# Substitutions in a minibinder against a GNAT family acetyltransferase

The target was a GNAT family acetyltransferase from the Terrabacteria group.

Target sequence: MGELVSLLNQMLARKDRFYYAIIDKATGKALGTFSLMRIDQNNRVIEVGAVTFSPELRGTRIGTEAQYLLARYIFEELNYRRYEWKCDALNLPSRRVAERLGFVYEGTFRQAVVYKGRTRDTDWFVYD

Starting binder: DLLERMKKLVKDIVSSPNYEDFDDAVTEANELLYKAEDKKKLSEKQVEELFQVFLDAVVRRGKEYQKALKAEEAKN

Modelled complex:
């Protein structure tokens, strides 16, 4: 069984972003990273971002178990009720990963972000 | 060129001078990695290697941030 290792970025002036890593205990090899962000404690809503799982991880029990443990932690330990994934609407690969991990599409906010001089639509997903 | 963009972003991650630059580089690299995988321009092994190079950079730089933070707290 693999081991989860968290990376906590405590230098955040924004106080709402935390990085985590998934490390193979036997080899020390990094298998994935993600962050928790846009934490709204009043409404008990939290977003996951920068989710990057290696191809090696995605076909394994470790990847599935990591997502289950993360969801359990967010809902049961942190007492949140809404767990979101947001991505650029043009980022179809990110959308597929969200769906594979149990997130359900809710809608697209048109022109929600300006990035590098252009507007971007944002896809919204929620974990059920 | 996907490979050249990834090399630059990985370097930016490893040498990021602050959290904002780190976060921006990680976010952009994450999007580029999934795009590269989806377009199938690279072999599966090449894609896996790019994922690994990126992940190692994020973990390495993240650990440096944690170490610096703990050192700051110890001076308190």
């Amino acid at each position: 069984m693999g081991e989860l290792v968290s990376l906590l970025n405590q230098m955040l002036a924004r106080k709402d972003r935390f990085y985590y890593a998934i490390i193979d205990k036997a080899t020390g090899k990094a298998l994935g990273t993600f962050s928790l962000m846009r934490i709204d404690q009043n409404n008990r809503v939290i977003e996951v971002g920068a989710v990057t799982f290696s191809p090696e991880l995605r076909g394994t029990r470790i990847g599935t178990e990591a997502q289950y443990l993360l969801a359990r932690y967010i809902f049961e330990e942190l007492n949140y009720r809404r767990y979101e994934w947001k991505c650029d609407a043009l980022n179809l690969p990110s959308r597929r990963v969200a769906e594979r991990l149990g997130f359900v599409y809710e809608g697209t906010f048109r022109q929600a972000v300006v990035y590098k001089g252009r507007t971007r639509d944002t896809d919204w997903f929620v974990y059920d | 060129d996907l490979l050249e963009r990834m090399k630059k972003l990985v370097k930016d991650i490893v040498s990021s001078p602050n959290y904002e630059d780190f976060d921006d580089a990680v976010t952009e690299a994450n999007e580029l990695l999934y795009k590269a995988e989806d377009k199938k321009k690279l072999s599966e092994k090449q894609v896996e290697e790019l994922f690994q190079v990126f992940l190692d950079a994020v973990v390495r730089r993240g650990k440096e941030y944690q170490k610096a933070l703990k050192a700051e707290e110890a001076k308190n």

All structures, and all judgments of whether a change strengthened, weakened or preserved binding, were computed rather than measured.

## L33Q/Q66L

In the binder's second helix, L33 grazed target T52, while Q66 in the third helix rested on target L8. The mutant ranked lower than the starting design, which remained the baseline. It could not be placed reliably on the target, so neither substitution could be singled out.

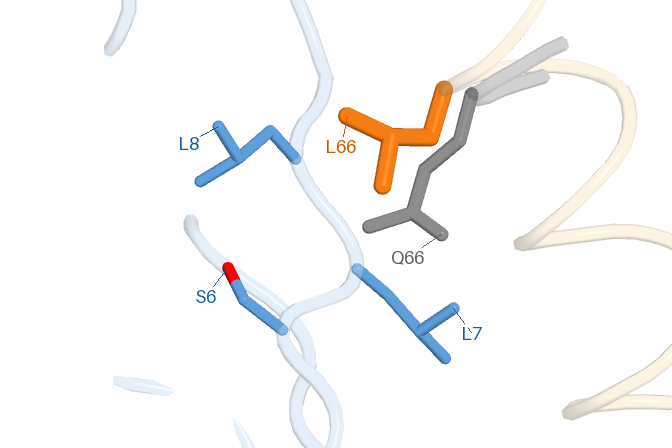
Q66L near target S6, L7 and L8, with the old side chain in gray, the new one in orange and target residues in blue. The close-ups each come from a single predicted structure, whose polar contacts are dashed; some don't hold up in repeat predictions, and the text doesn't count them.

## V26K/V47M

Binder V26, in helix 2, lay against target Y19, and V47, in helix 3, brushed target P55. Predicted binding was essentially unchanged, and the baseline stayed. K26 kept the Y19 contact and added a hydrogen bond to the backbone of target A50, while M47 found no stable partner. Gains and losses elsewhere may have cancelled out.

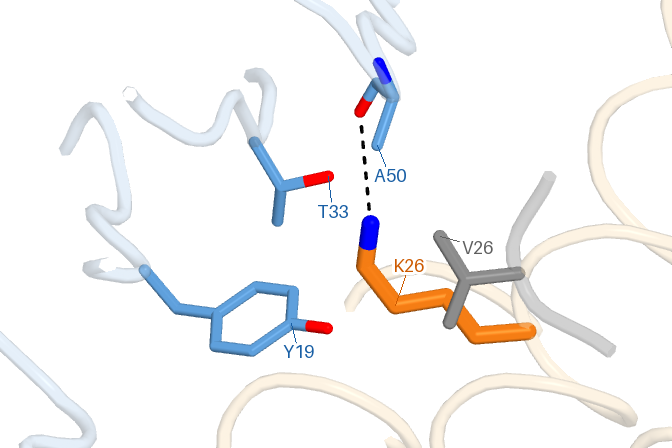
V26K with target Y19, T33 and A50.

## F54K

The ring of binder F54, in helix 3, sat against T52 in a target loop. Lysine here was predicted to destabilize the complex greatly, and no dependable binding mode emerged. A flexible, charged side chain was probably a poor replacement for a broad nonpolar surface.

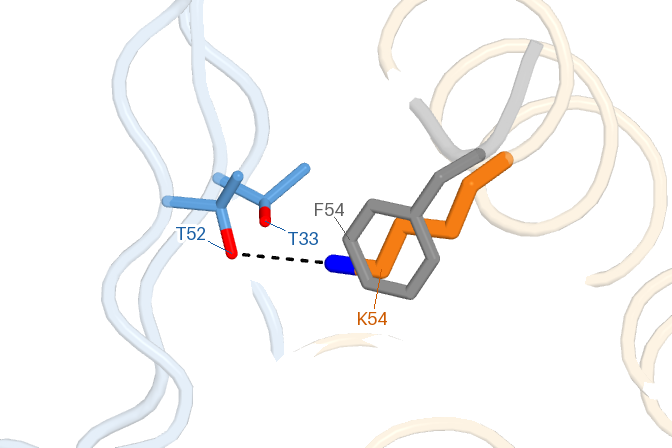
F54K beside target T33 and T52.

## Y19F/E48A

Binder Y19, in helix 2, touched target N9, L12, R17 and Y19. In helix 3, binder E48 lay close to the like charge of target E56. This mutant was predicted to bind more tightly and became the baseline. F19 settled against target R14, R17 and Y19, and A48 lightly touched target P55. Relief of charge repulsion was a plausible cause, although the lost hydroxyl could also have mattered.

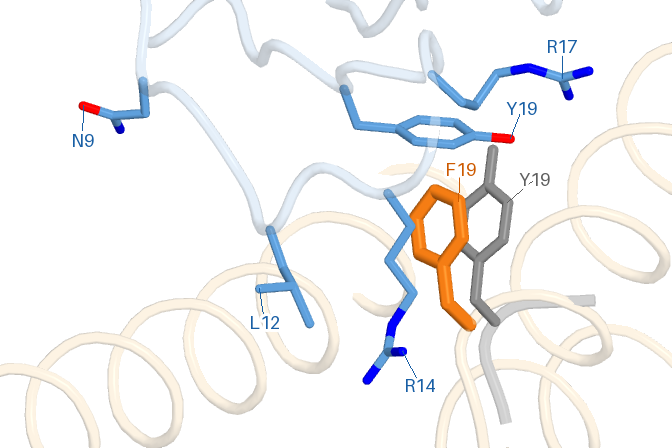
Binder Y19F among target N9, L12, R14, R17 and Y19.

## F54L

Binder F54, still resting on target T52, was changed to leucine. The mutant ranked lower. L54 reached T52, but binder V26, Y34 and F51 lost packing against target Y19, V97 and F53, respectively. Hydrophobicity alone seemed insufficient here, and an aromatic ring may have helped seat the surrounding residues.

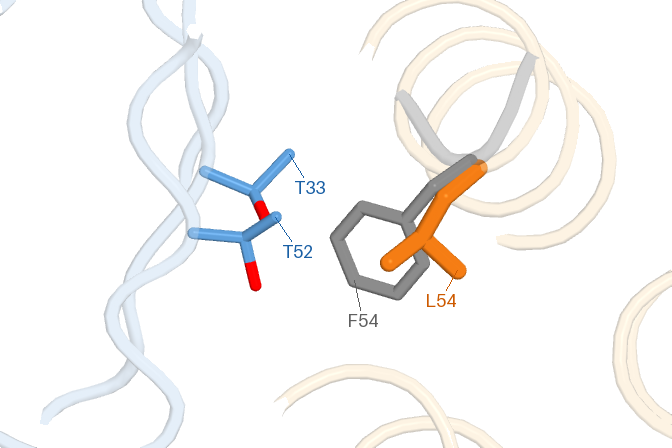
F54L next to target T33 and T52.

## F19L/E37I/L55H

Binder F19 contacted target R14, R17 and Y19, and E37, in helix 2, formed a salt bridge with target R58. Binder L55, in helix 3, covered the target strand from A30 to T33, along with T52 and S54. Together the substitutions were predicted to weaken binding. L19 touched only target L12, and I37 gave up the salt bridge. H55 kept most of the leucine's contacts and hydrogen-bonded to the backbone of target L31 and T52. The lost charge pair was one possible cause, but it was not tested alone.

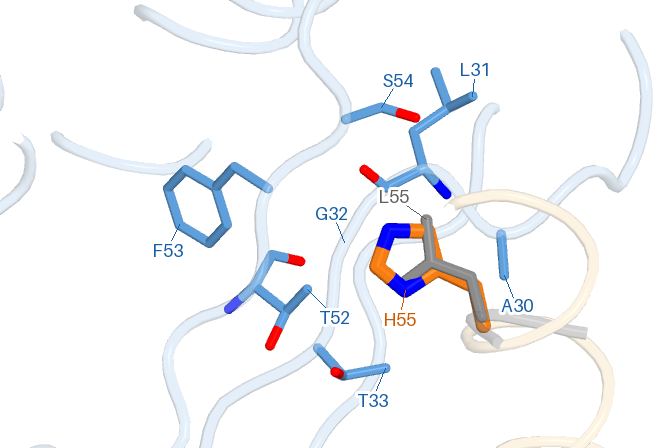
L55H with target A30 to T33 and T52 to S54.

## F51Y

In helix 3, binder F51 lay along the target stretch from T52 to P55. Tyrosine was predicted to stabilize the complex and was carried forward. Its ring touched the same residues, so the contacts did not explain the gain. The hydroxyl may have suited the polar surroundings near target R58.

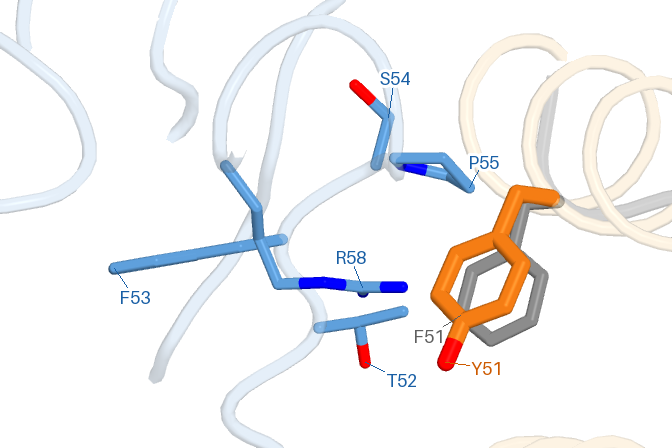
F51Y alongside target T52 to P55 and R58.

## T27D

Binder T27, in helix 2, made only glancing contact with target Y19. The aspartate mutant ranked far below the baseline. The binder shifted, leaving D27 just within reach of target A50, and binder F19 and D23 both lost hold of target Y19. New contacts with target A50 and Y115 apparently did not compensate. A carboxylate may have been hard to accommodate so close to the target surface.

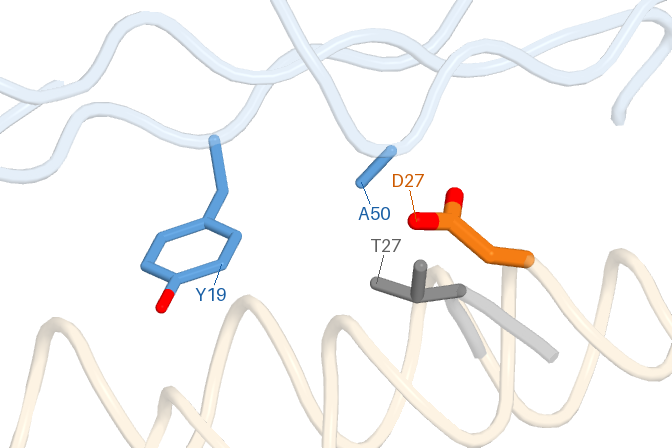
T27D near target Y19 and A50.

## L55F/Q66N

Binder L55 filled the space beside target A30 to T33, T52 and S54, while Q66 now only skimmed target Q10 and M11. Much weaker binding was predicted for this pair. F55 touched the same residues as leucine, and N66 hydrogen-bonded to the backbone of target N9. However, binder D38 lost its salt bridge to target R96, and binder Q52 its hydrogen bond to the backbone of target A30. The bulkier ring may have pushed the surfaces apart, though its effect was not isolated.

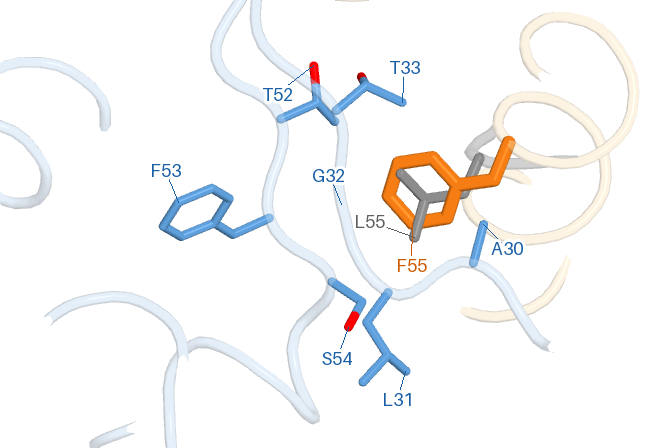
L55F against target A30 to T33 and T52 to S54.

## N30S

From helix 2, binder N30 packed against target A50 and hydrogen-bonded to both T52 and the backbone of V51. Serine was predicted to destabilize the complex. It retained only the bond to T52, probably because it was too short to span the loop as the asparagine amide had.

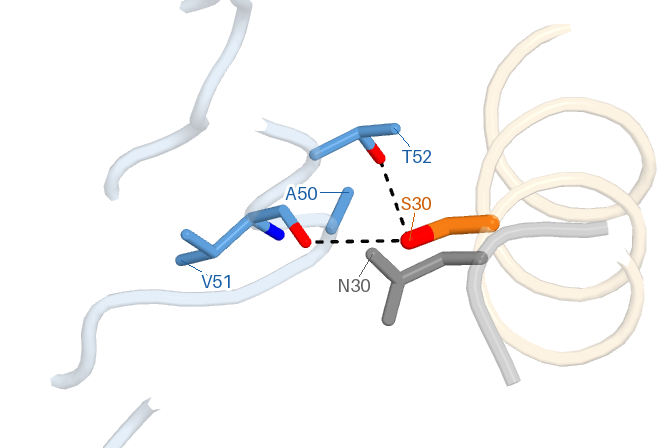
N30S at the target loop of A50, V51 and T52.

## F19V/G62I

Binder F19 leaned on target L12, R17 and Y19, and G62, in helix 3, scarcely reached target M11. This combination ranked lower. V19 contacted target L12 and A13 but neither R17 nor Y19, while I62 gained packing on target L8 and Q10. The contacts did not reveal which substitution was responsible.

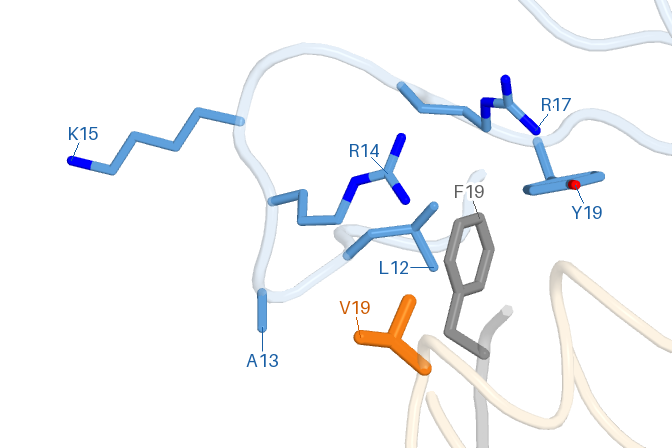
F19V with target L12 to K15, R17 and Y19.

## V26W/N30K

Binder V26 touched target Y19, and N30 held the target loop from A50 to T52. The mutant was predicted to bind more weakly. W26 spread across target Y19, T33 and A50, but K30 only lay against the loop, without asparagine's hydrogen bonds. As with serine, losing the bond to the V51 backbone was a likely cost, although the large tryptophan could have contributed.

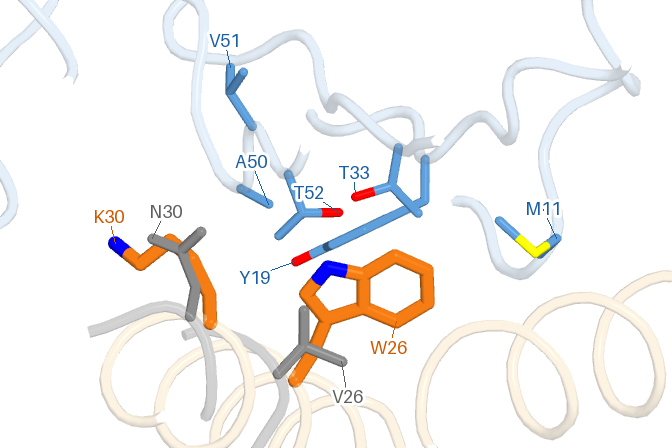
N30K and V26W with target Y19, T33 and A50 to T52.

## F19P/F54Y/L55N

Binder F19 sat on target L12, R17 and Y19, F54 on target T52, and L55 across target A30 to T33, T52 and S54. The triple mutant ranked higher and replaced the baseline. P19 touched target M11, and Y54 preserved the aromatic contact with T52. N55 hydrogen-bonded to the side chain of target T33 and the backbone of T33 and T52. A compact amide may have fitted these polar groups better than the bulkier histidine, which also made backbone bonds, but credit could not be divided among the substitutions.

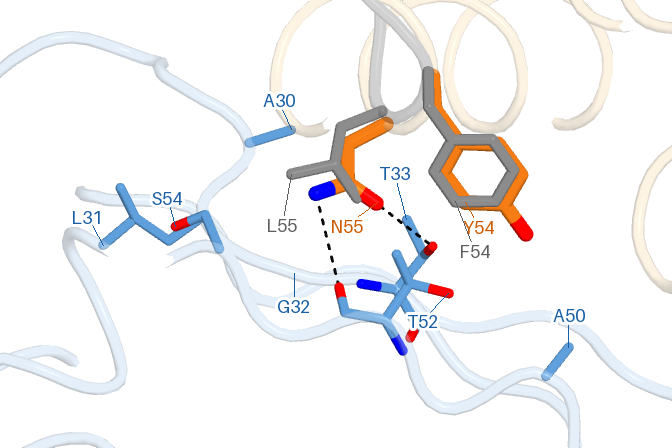
L55N and F54Y with target A30 to T33, A50, T52 and S54.

## T27D/K39F/Q66N

In helix 2, binder T27 lightly touched target R17, and K39 had no lasting contact. Binder Q66 packed against target L8 and hydrogen-bonded to its backbone. The mutant was predicted to destabilize the complex severely, and its position on the target was uncertain. T27D was the leading suspect, having ranked far lower on its own.

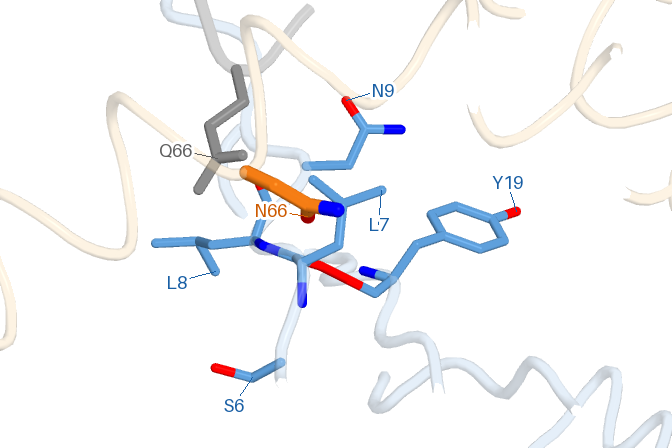
Q66N, overlaid on the baseline's pose, near target S6 to N9 and Y19.

## G62M/Q66N

Binder G62 had no consistent partner, while Q66 engaged target L8. The mutant ranked level with the baseline and was not kept. M62 reached target L8, Q10, Y19 and Y20, and N66 hydrogen-bonded to target Q10, yet the added contact brought no predicted benefit. Q66N was tolerated here, suggesting that its partner substitutions drove the earlier large drops.

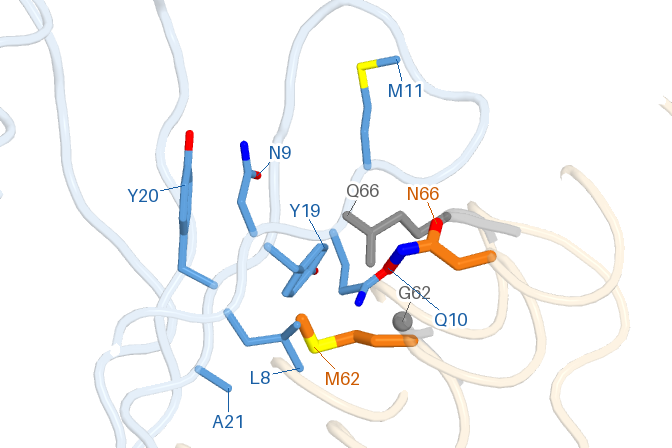
G62M and Q66N with target L8 to M11 and Y19 to A21.

## N55G/V58A

Binder N55 hydrogen-bonded to target T33 and T52, and V58, a helical turn away, also packed against T33. Shortening both sent the mutant far down the ranking, with no trustworthy model of the complex. The pair probably stripped away the hold on the target strand, and glycine may also have loosened helix 3.

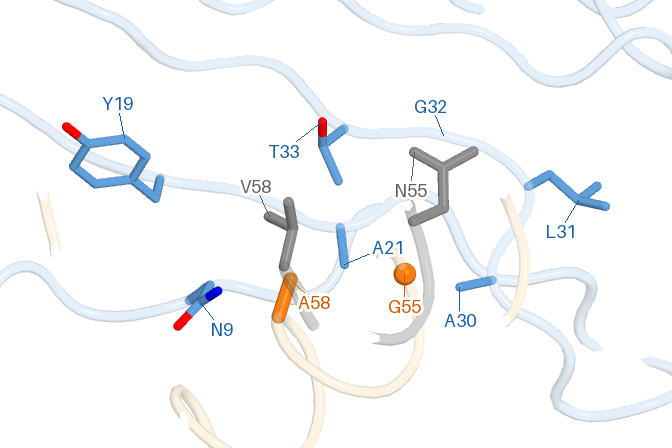
N55G and V58A near target Y19, A21 and A30 to T33.

## L33I/D38E

Binder L33 made marginal contact with target T52. D38, in helix 2, rested on P93 and formed a salt bridge with R96, both in a target helix. Although conservative, the substitutions were predicted to weaken binding. Both new residues kept the old contacts, and only the packing of binder Q52 on target K29 disappeared, leaving the decline largely unexplained.

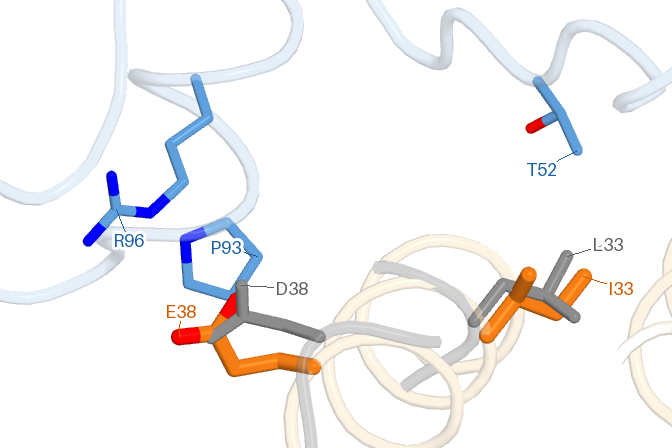
D38E and L33I with target T52, P93 and R96.

## Y65G

Binder Y65, in helix 3, lay against target N9 and M11. The glycine mutant ranked lower. G65 had no persistent contact with the target, so the lost ring packing, perhaps together with a more flexible helix, was the likely cause.

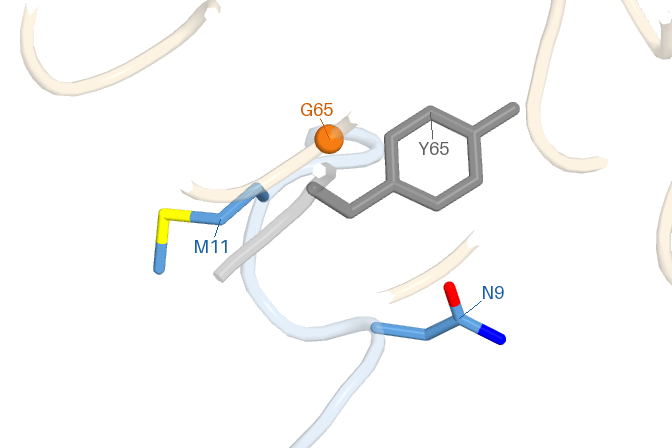
Y65G beside target N9 and M11.

## P19L/E28D

Binder P19 touched target M11, and E28, in helix 2, formed a salt bridge with target K116. The mutant was predicted to bind more tightly and was adopted. L19 packed against target R14. D28 kept the salt bridge and added packing and a hydrogen bond to target Y115, while binder E31 paired with target R120 and binder Y34 lost contact with target P93. The shorter acid may have fitted this site better, although P19L could share the credit.

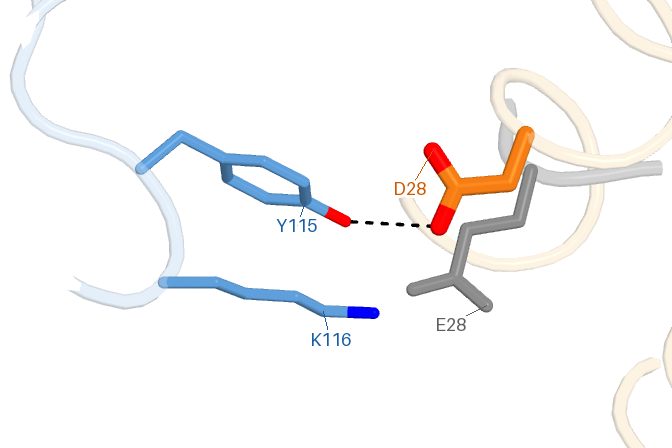
E28D with target Y115 and K116.

## The resulting design

The best design carried Y19L, E28D, E48A, F51Y, F54Y and L55N. It ranked far higher than the starting binder, and its interface was predicted with confidence.

Final binder: DLLERMKKLVKDIVSSPNLEDFDDAVTDANELLYKAEDKKKLSEKQVAELYQVYNDAVVRRGKEYQKALKAEEAKN

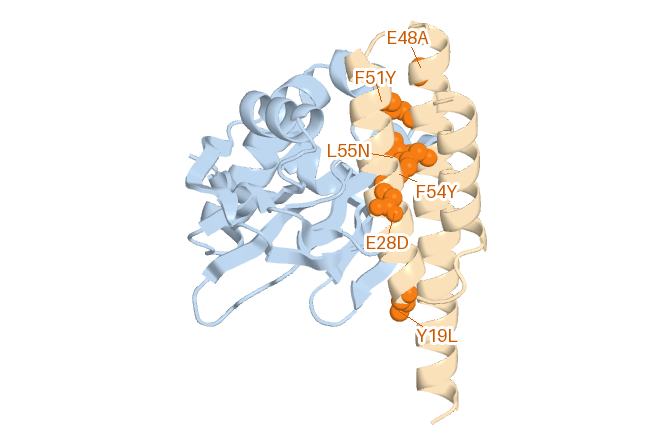
The final complex, with the target in pale blue, the binder in pale orange and the side chains that differ from the start as orange spheres.

## What the predictions favored for this target

The interface centered on target T33 and the loop around T52. Here the predictions favored asparagine at binder position 30 for hydrogen bonding to the loop, tyrosine at 51, and an aromatic ring at 54. The best design also held T33 with N55 and V58. Farther out, binder Y65 supplied useful packing, and Y34 lay against target W85, S94 and V97.

Around this center, acidic binder residues met basic target residues: D23 with R14 and R17, D28 with K116, E31 with R120, E37 with R58, and D38 with R96. These pairs were not tested individually. The favored design also lacked the acid at binder position 48, near target E56. Position 19 showed no simple preference, as phenylalanine, proline and leucine each appeared in a higher-ranking mutant.

The predictions disfavored aspartate at binder position 27, serine at 30, lysine or leucine at 54, and glycine at 65. Lysine at 30 and histidine, phenylalanine or glycine at 55 also fared poorly, though only combinations were tried. Larger side chains at 26 or 62 added contacts without raising those mutants' rank.